Client: The target is large ribosomal subunit protein uL29 from Actinomycetes, and the binder is an antibody Fv.

Target sequence: MMAVATADELRSLSGDELVDKLREAKEELFNLRFQAATGQLSNNRRLRAVRRDIAKIYTVMRERELGITGDPALVAGAADDDATQSERA

Starting design: VH: QVQLVQSGAEVKKPGASVKVSCKASGYTFTSHLMNWVRQAPRQGLEWMGMINPKYGEARYAQKFKDRVTMTRDTSTSTVYMELSSLRSEDTAVYYCARDTDDYGSPSLDYWGQGTLVTVSS VL: DIVMTQTPLSLSVTPGQPASISCRSSESLDDDDGFIDLYWYLHKPGQPPQLLIYLASNRYSGVPDRFSGSGSGTDFTLKISRVEAEDVGVYYCMQDNLTQYTFGGGTKVEIK

Predicted starting complex, target first:
């Protein structure tokens, strides 16, 4: 909750988990930006942390698109899944 | 495909009010702040304010705060900007523009086509 | 309020030649996290403004690589390595200080 996930921690998440984390982070940034605009935010530490999280999530997603890293859920659990899931990046 | 479609051009007399609409489609309307930016003839872009469409709360640039009201209707995914006590210097093209948070970089990524408001006697 | 000053007010450029546009802010736009909330827009005649550069130096999707942004602190530059006819319009820098947006005064780019 308080700790910003590292890129290595994000690399341990499946593609679906990354999408969920991105959605949650974007929702939080949306709320924090409005609080900042209305003067209700006492400092910008959380807002900056959420921006860093979003940037890291995009970095990990980009790495997978380029083939630099694989989706750990597809690699680790491929034996249980049909072949179409193994092509996610 | 994100689209912001604005209402048509208006001609107004000094002292009147104008209400410009901006209908959003192609995304979750309540997930993005909506901004209004105007450009008077031979002038630059000027930010007027923003509205949170989820809650309907707005913040206005200091220059406009006494004359502008921004509202929205979630059932039609439409935002409105009303500017009162119009003067000739309010003649401008008025744009709605969506705020984005892609890449952690808030910016105005999609703009409406603009609405010309002419204030003349 | 933060003031954004652009120079020059206009450029007349021979096609194929480079162009450089300066933007200066009255306060540093760097934050403690390394984000630089400086953006560049192009406003072509008859069209709404379009985003070119985000976070000072990143090209937005679909923007040709002849456009580049640079700078930090209070001084920022947009460069066009080879101006083409389609690049005509008014270029604006914009800052986002988390509470409001402020545009620079604009730089008109024309082909001579």
């Amino acid at each position: 909750m308080m700790a910003v996930a590292t890129a290595d921690e994000l690399r341990s998440l499946s593609g679906d988990e990354l999408v969920d984390k991105l959605r949650e982070a974007k929702e939080e940034l949306f709320n924090l930006r409005f609080q900042a605009a209305t003067g209700q935010l006492s400092n910008n530490r959380r807002l900056r942390a959420v921006r860093r999280d979003i940037a890291k999530i995009y970095t990990v997603m980009r790495e997978r698109e380029l083939g630099i890293t694989g989706d750990p859920a597809l690699v680790a659990g491929a034996a249980d899944d049909d072949a179409t899931q193994s092509e996610r990046a | 495909q994100v689209q912001l479609v604005q209402s048509g051009a208006e001609v107004k007399k000094p002292g009147a009010s104008v209400k410009v609409s901006c209908k959003a489609s192609g995304y979750t309307f309540t997930s993005h702040l909506m901004n209004w930016v105007r450009q008077a003839p031979r002038q630059g872009l000027e930010w007027m304010g923003m509205i949170n469409p989820k809650y309907g709360e707005a913040r206005y640039a200091q220059k406009f705060k006494d004359r502008v009201t921004m509202t929205r209707d979630t059932s039609t995914s439409t935002v409105y900007m009303e500017l009162s006590s119009l003067r000739s210097e309010d003649t401008a093209v008025y744009y709605c523009a969506r705020d984005t948070d892609d890449y952690g970089s808030p910016s105005l990524d999609y703009w409406g086509q603009g609405t010309l408001v002419t204030v003349s006697s | 309020d933060i003031v954004m000053t652009q120079t020059p007010l206009s450029l007349s450029v021979t096609p194929g030649q480079p162009a450089s546009i300066s933007c200066r802010s009255s306060e540093s736009l760097d934050d403690d996290d390394g984000f630089i909330d400086l953006y560049w827009y192009l406003h072509k005649p008859g069209q709404p403004p379009q985003l070119l550069i985000y976070l000072a130096s990143n090209r937005y999707s679909g923007v040709p690589d002849r456009f580049s942004g640079s700078g930090s602190g209070t001084d920022f530059t947009l460069k066009i390595s080879r101006v083409e006819a389609e690049d005509v319009g008014v270029y604006y820098c914009m800052q986002d200080n988390l509470t409001q947006y402020t545009f620079g005064g604009g730089t008109k780019v024309e082909i001579k």

How does this design sit on the target?

Consultant: It has no reliably modelled position, so its contacts cannot be assigned. All structures and binding changes here come from computation, not experiment. Residues are numbered sequentially along each chain, without an antibody numbering scheme.

Client: The first round is light-chain Tyr39Arg, in CDR-L1. What happens?

Consultant: Predicted binding is about the same. Trading an aromatic ring for a positive charge leaves the antibody's placement unresolved, and the mutation is not kept.

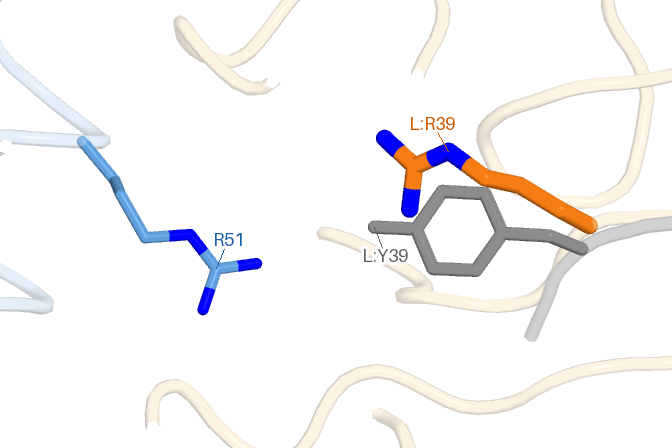
Light-chain Tyr39Arg is shown with target Arg51, with the old side chain gray, the new one orange and the target blue. These views use one predicted model apiece and draw its polar contacts as dashes; the text follows the consensus of the predictions, so the two can differ.

Client: What about heavy-chain Arg59Met, in CDR-H2?

Consultant: Computed binding hardly moves. Methionine removes a charge while staying long and flexible, but there is still no dependable interface to interpret. Arginine stays.

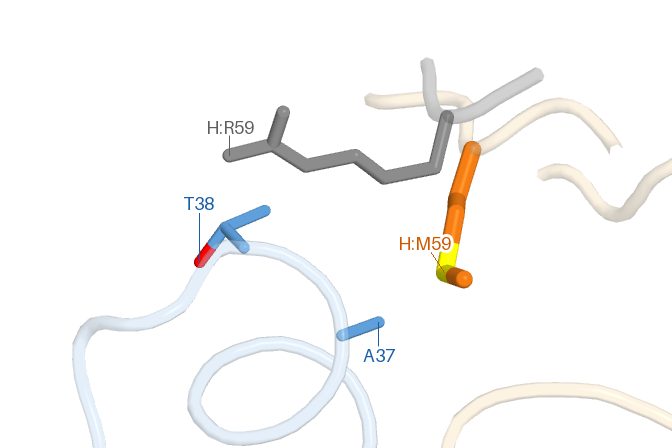
Heavy-chain Arg59Met is shown with target Ala37 and Thr38.

Client: And light-chain Asp33Glu, which lengthens an acidic side chain in CDR-L1?

Consultant: Predicted affinity is essentially unchanged. How the proteins meet remains uncertain, and the starting design stands.

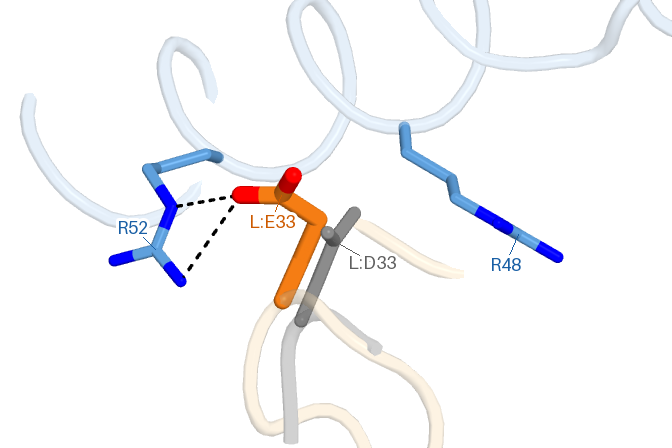
Light-chain Asp33Glu appears with target Arg48 and Arg52.

Client: How does light-chain Leu55Gln, in CDR-L2, compare?

Consultant: There is no clear predicted gain or loss. The more polar side chain does not settle the binding orientation, so leucine is retained.

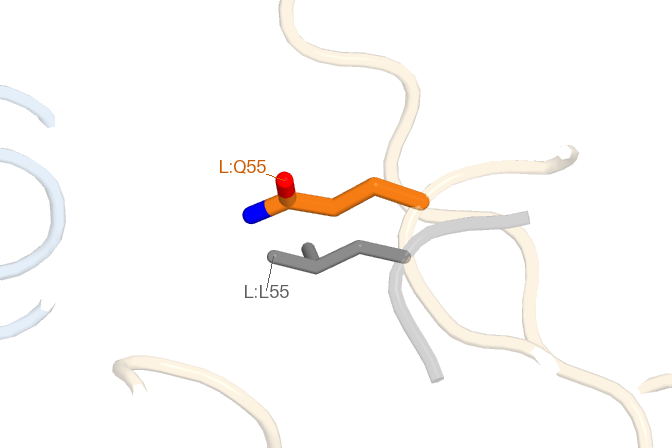
Light-chain Leu55Gln is shown with the old binder laid onto the new pose and no target residue close enough to draw.

Client: Heavy-chain Glu57Val puts a small hydrophobic residue in place of an acid in CDR-H2. What follows?

Consultant: Predicted binding is weaker. Neither version has a trustworthy placement, so contacts cannot explain the difference. Glutamate stays.

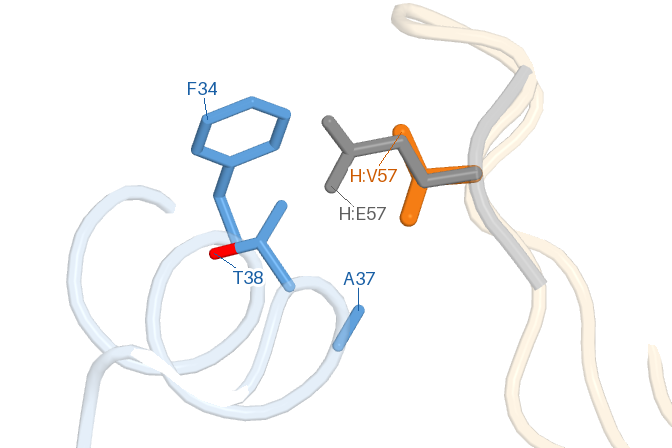
Heavy-chain Glu57Val is shown with target Phe34, Ala37 and Thr38, with the old binder laid onto the new pose.

Client: What does heavy-chain Pro106Phe do in CDR-H3?

Consultant: The proline has no assignable contacts, and replacing it is computed to be favorable. The antibody now takes a defined position, with the phenylalanine against target Leu29, Arg33, Leu47 and Arg51. The ring probably fills a surface formed by the leucines and the arginines' hydrocarbon stems, though removing proline may also free the loop's backbone. This becomes the best design so far.

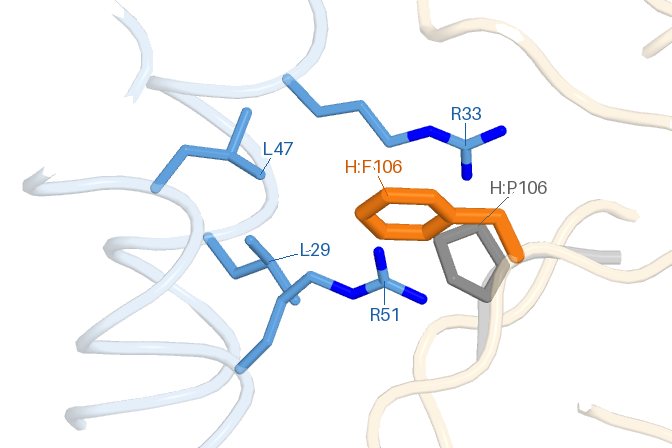
Heavy-chain Pro106Phe appears with target Leu29, Arg33, Leu47 and Arg51.

Client: On that background comes heavy-chain Asp101Leu, also in CDR-H3. What does the aspartate touch, and how does the swap fare?

Consultant: It rests against target Lys26 and Leu29. The mutation brings a large predicted gain and is carried forward. Leucine keeps both neighbors and reaches target Phe30 too. This patch likely suits a hydrophobic side chain better than a carboxylate, which is costly to withdraw from water.

The interface also shifts elsewhere. Light-chain Leu98 now touches target Ala36, and its backbone hydrogen-bonds to target Arg33 and the backbone of target Ala37. Meanwhile, target Arg33 loses its contact with heavy-chain Leu33 and its hydrogen bond with light-chain Tyr101, and heavy-chain Lys54 loses a salt bridge to target Glu27. The benefit may therefore not be entirely local.

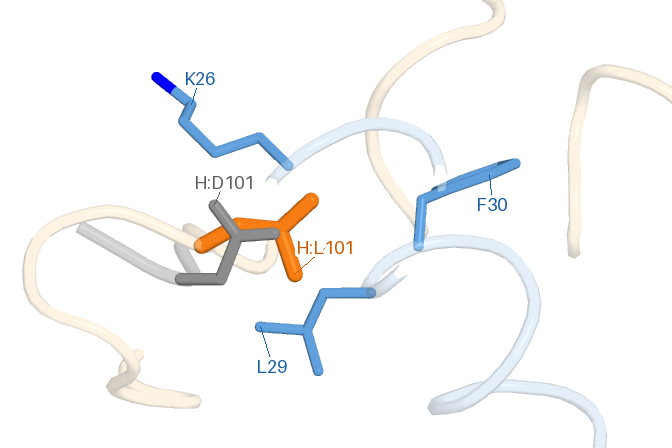
Heavy-chain Asp101Leu is shown with target Lys26, Leu29 and Phe30.

Client: Light-chain Thr99, in CDR-L3, only grazes target Ala36 and Ala37. What comes of Thr99Lys?

Consultant: Computed binding stays about level. Lysine brushes the same alanines just as lightly, and they offer its charge no partner, which may explain the indifference. Threonine remains.

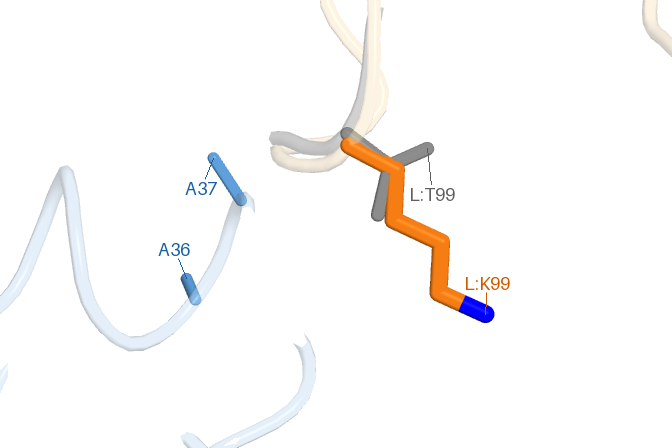
Light-chain Thr99Lys appears with target Ala36 and Ala37.

Client: Heavy-chain Tyr103, in CDR-H3, lies against target Tyr58. How does Tyr103Pro do?

Consultant: Predicted affinity is lower, so tyrosine stays. Proline still touches target Tyr58. Light-chain Tyr101 regains its hydrogen bond to target Arg33, while light-chain Leu98 loses contact with target Ala36. Proline's small ring may be a poor substitute for an aromatic face, or its rigidity may strain the loop.

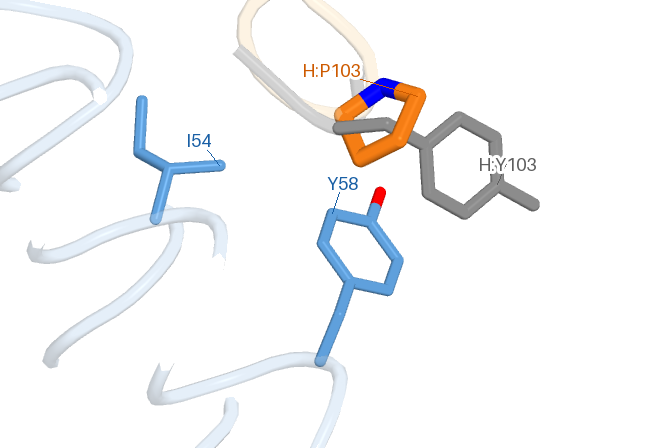
Heavy-chain Tyr103Pro is shown with target Ile54 and Tyr58.

Client: In CDR-H1, heavy-chain Leu33 meets target Phe30 and Phe34. What about Leu33Ile?

Consultant: Computed binding goes down, and the mutation is dropped. Isoleucine touches both rings and adds target Arg33, while light-chain Leu98 parts from target Ala36. The contacts give no clear explanation, though branching nearer the backbone may fit the rings less comfortably.

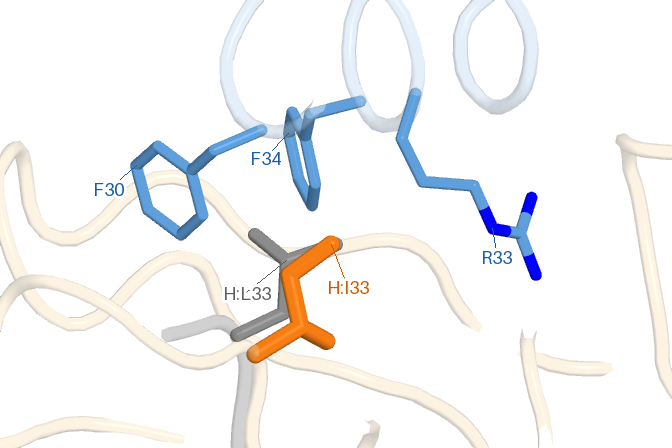
Heavy-chain Leu33Ile appears with target Phe30, Arg33 and Phe34.

Client: The next round is heavy-chain Ala58Gly, in CDR-H2, where alanine makes only glancing contact with target Phe34. What is the result?

Consultant: It is computed to be roughly neutral, and alanine is kept. Glycine is equally peripheral. Heavy-chain Arg59 gains contact with target Phe34 as light-chain Leu98 loses target Ala36, and these shifts may offset each other.

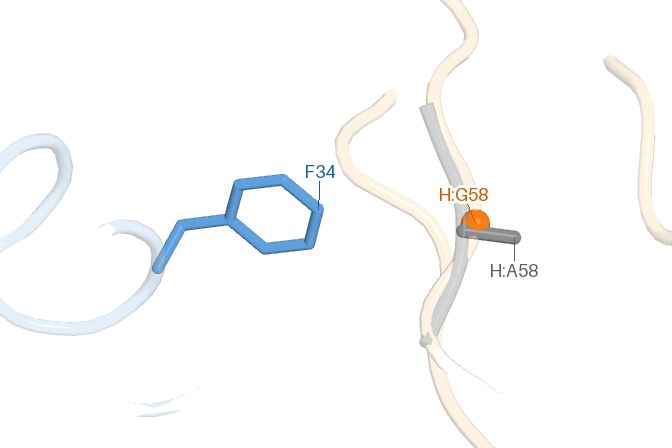
Heavy-chain Ala58Gly is shown with target Phe34.

Client: Heavy-chain Asn52, in the same loop, sits against target Phe30 and Phe34. How does Asn52Val compare?

Consultant: That is a predicted loss, so asparagine stays. Valine keeps target Phe34 but loses Phe30. Target Phe34 also loses heavy-chain Leu33 and Met50, while gaining heavy-chain Tyr55. Target Arg33 picks up heavy-chain Leu33 and a hydrogen bond with light-chain Tyr101, and light-chain Leu98 leaves target Ala36. Valine's shape seems to disturb the fit around the two rings, despite its greater hydrophobicity.

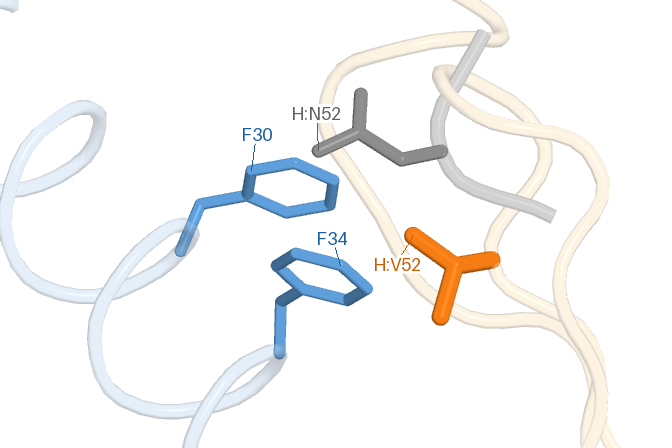
Heavy-chain Asn52Val appears with target Phe30 and Phe34.

Client: Heavy-chain Asp99, in CDR-H3, forms a salt bridge with target Arg33. What happens with Asp99Glu?

Consultant: Predicted binding is stronger, making this the best design so far. Glutamate keeps the salt bridge and also lies against that arginine. The short aspartate may hold its charge in an awkward spot, a cost that the longer side chain could relieve.

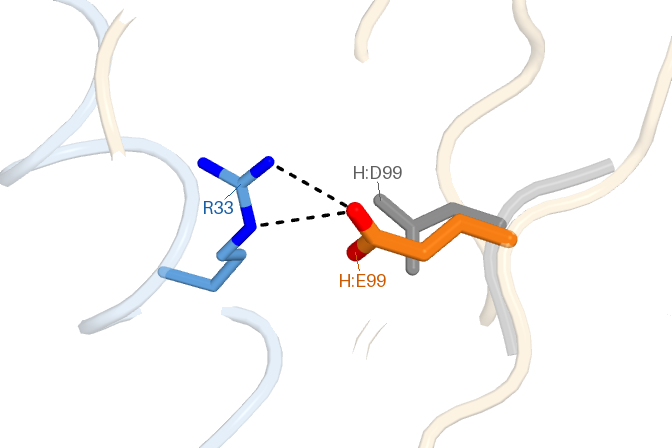
Heavy-chain Asp99Glu is shown with target Arg33.

Client: And heavy-chain Glu99Ala, replacing the glutamate that both touches and pairs with target Arg33?

Consultant: Predicted affinity is about the same, and glutamate is retained. Alanine has no steady contact with the target. Heavy-chain Arg59 gains contact with target Ala37, and light-chain Leu98 loses target Ala36. The salt bridge thus looks dispensable, perhaps because its attraction only just repays the cost of burying a charge. Glutamate's advantage over aspartate may come mainly from relieving a poor fit.

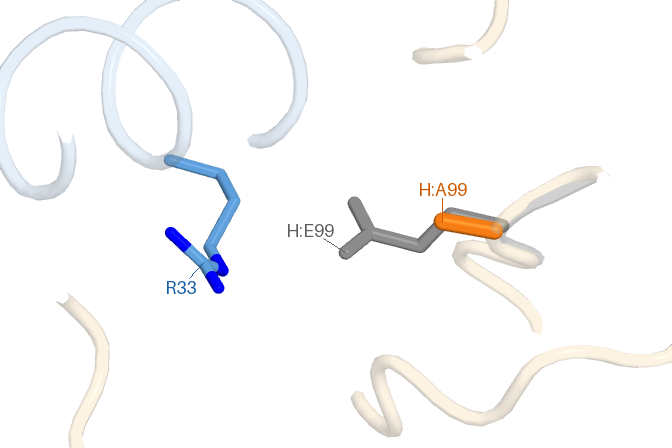
Heavy-chain Glu99Ala appears with target Arg33.

Client: Light-chain Asp33 now rests on target Arg48 and forms a salt bridge with target Arg52. What does Asp33Glu do in this setting?

Consultant: Computed binding shows no real change. Glutamate makes the same contacts, suggesting that either length of acid serves here. Aspartate stays.

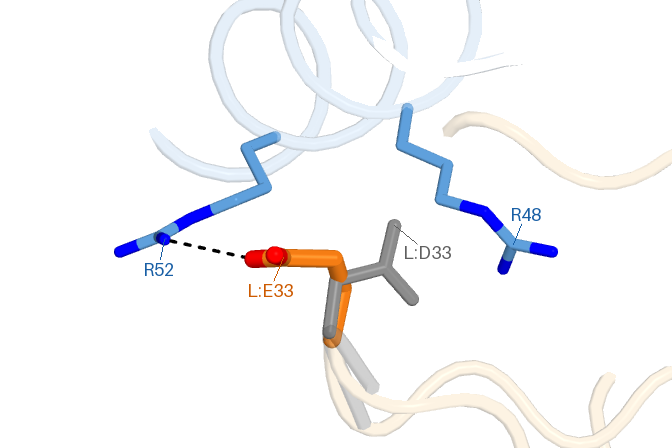
Light-chain Asp33Glu is shown with target Arg48 and Arg52.

Client: Which design ranks highest overall?

Consultant: The one carrying heavy-chain Asp99Glu+Asp101Leu+Pro106Phe, all in CDR-H3. Its predicted binding is far stronger than the starting design's, and its interface, on a mostly helical part of the target, is modelled with confidence.

Final design: VH: QVQLVQSGAEVKKPGASVKVSCKASGYTFTSHLMNWVRQAPRQGLEWMGMINPKYGEARYAQKFKDRVTMTRDTSTSTVYMELSSLRSEDTAVYYCARETLDYGSFSLDYWGQGTLVTVSS VL: DIVMTQTPLSLSVTPGQPASISCRSSESLDDDDGFIDLYWYLHKPGQPPQLLIYLASNRYSGVPDRFSGSGSGTDFTLKISRVEAEDVGVYYCMQDNLTQYTFGGGTKVEIK

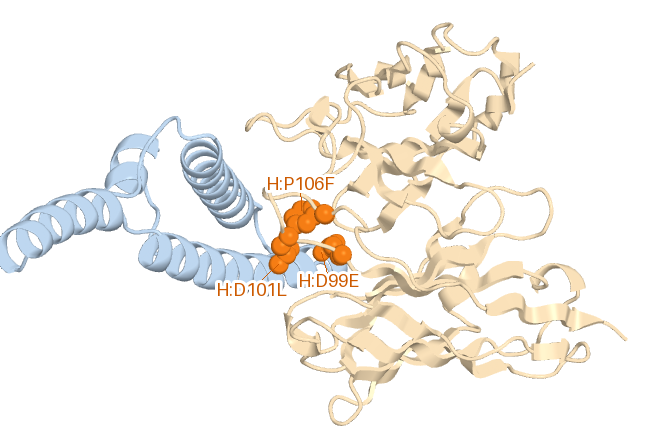
The whole final complex is shown with the target pale blue, the binder pale orange and the side chains that differ from the start as orange spheres.

Client: So what does this target want from a binder?

Consultant: Above all, the predictions favor hydrophobic side chains in CDR-H3: heavy-chain Leu101 against target Lys26, Leu29 and Phe30, and heavy-chain Phe106 against target Leu29, Arg33 and Arg51. They also prefer tyrosine to proline at heavy-chain position 103, beside target Tyr58. Around target Phe30 and Phe34, shape appears to matter, with heavy-chain Leu33 and Asn52 touching both rings.

Acids meet the target's positive charges in the model. Heavy-chain Glu99 and light-chain Asp96 pair with target Arg33, heavy-chain Asp102 with target Lys26, light-chain Asp37 with target Arg51, and light-chain Asp33 with target Arg52. Most of these pairs are untested individually, as are the backbone hydrogen bonds of light-chain Leu98. A modelled bond need not be essential, since alanine does about as well as glutamate at heavy-chain position 99.

On the heavy chain, the predictions disfavor aspartate at 99 or 101, proline at 103 or 106, and the beta-branched replacements isoleucine at 33 and valine at 52. Valine at heavy-chain position 57 is also computed to be unfavorable, though it is assessed only in the starting design. The changes at the fringe, heavy-chain position 58 and light-chain position 99, offer no predicted benefit.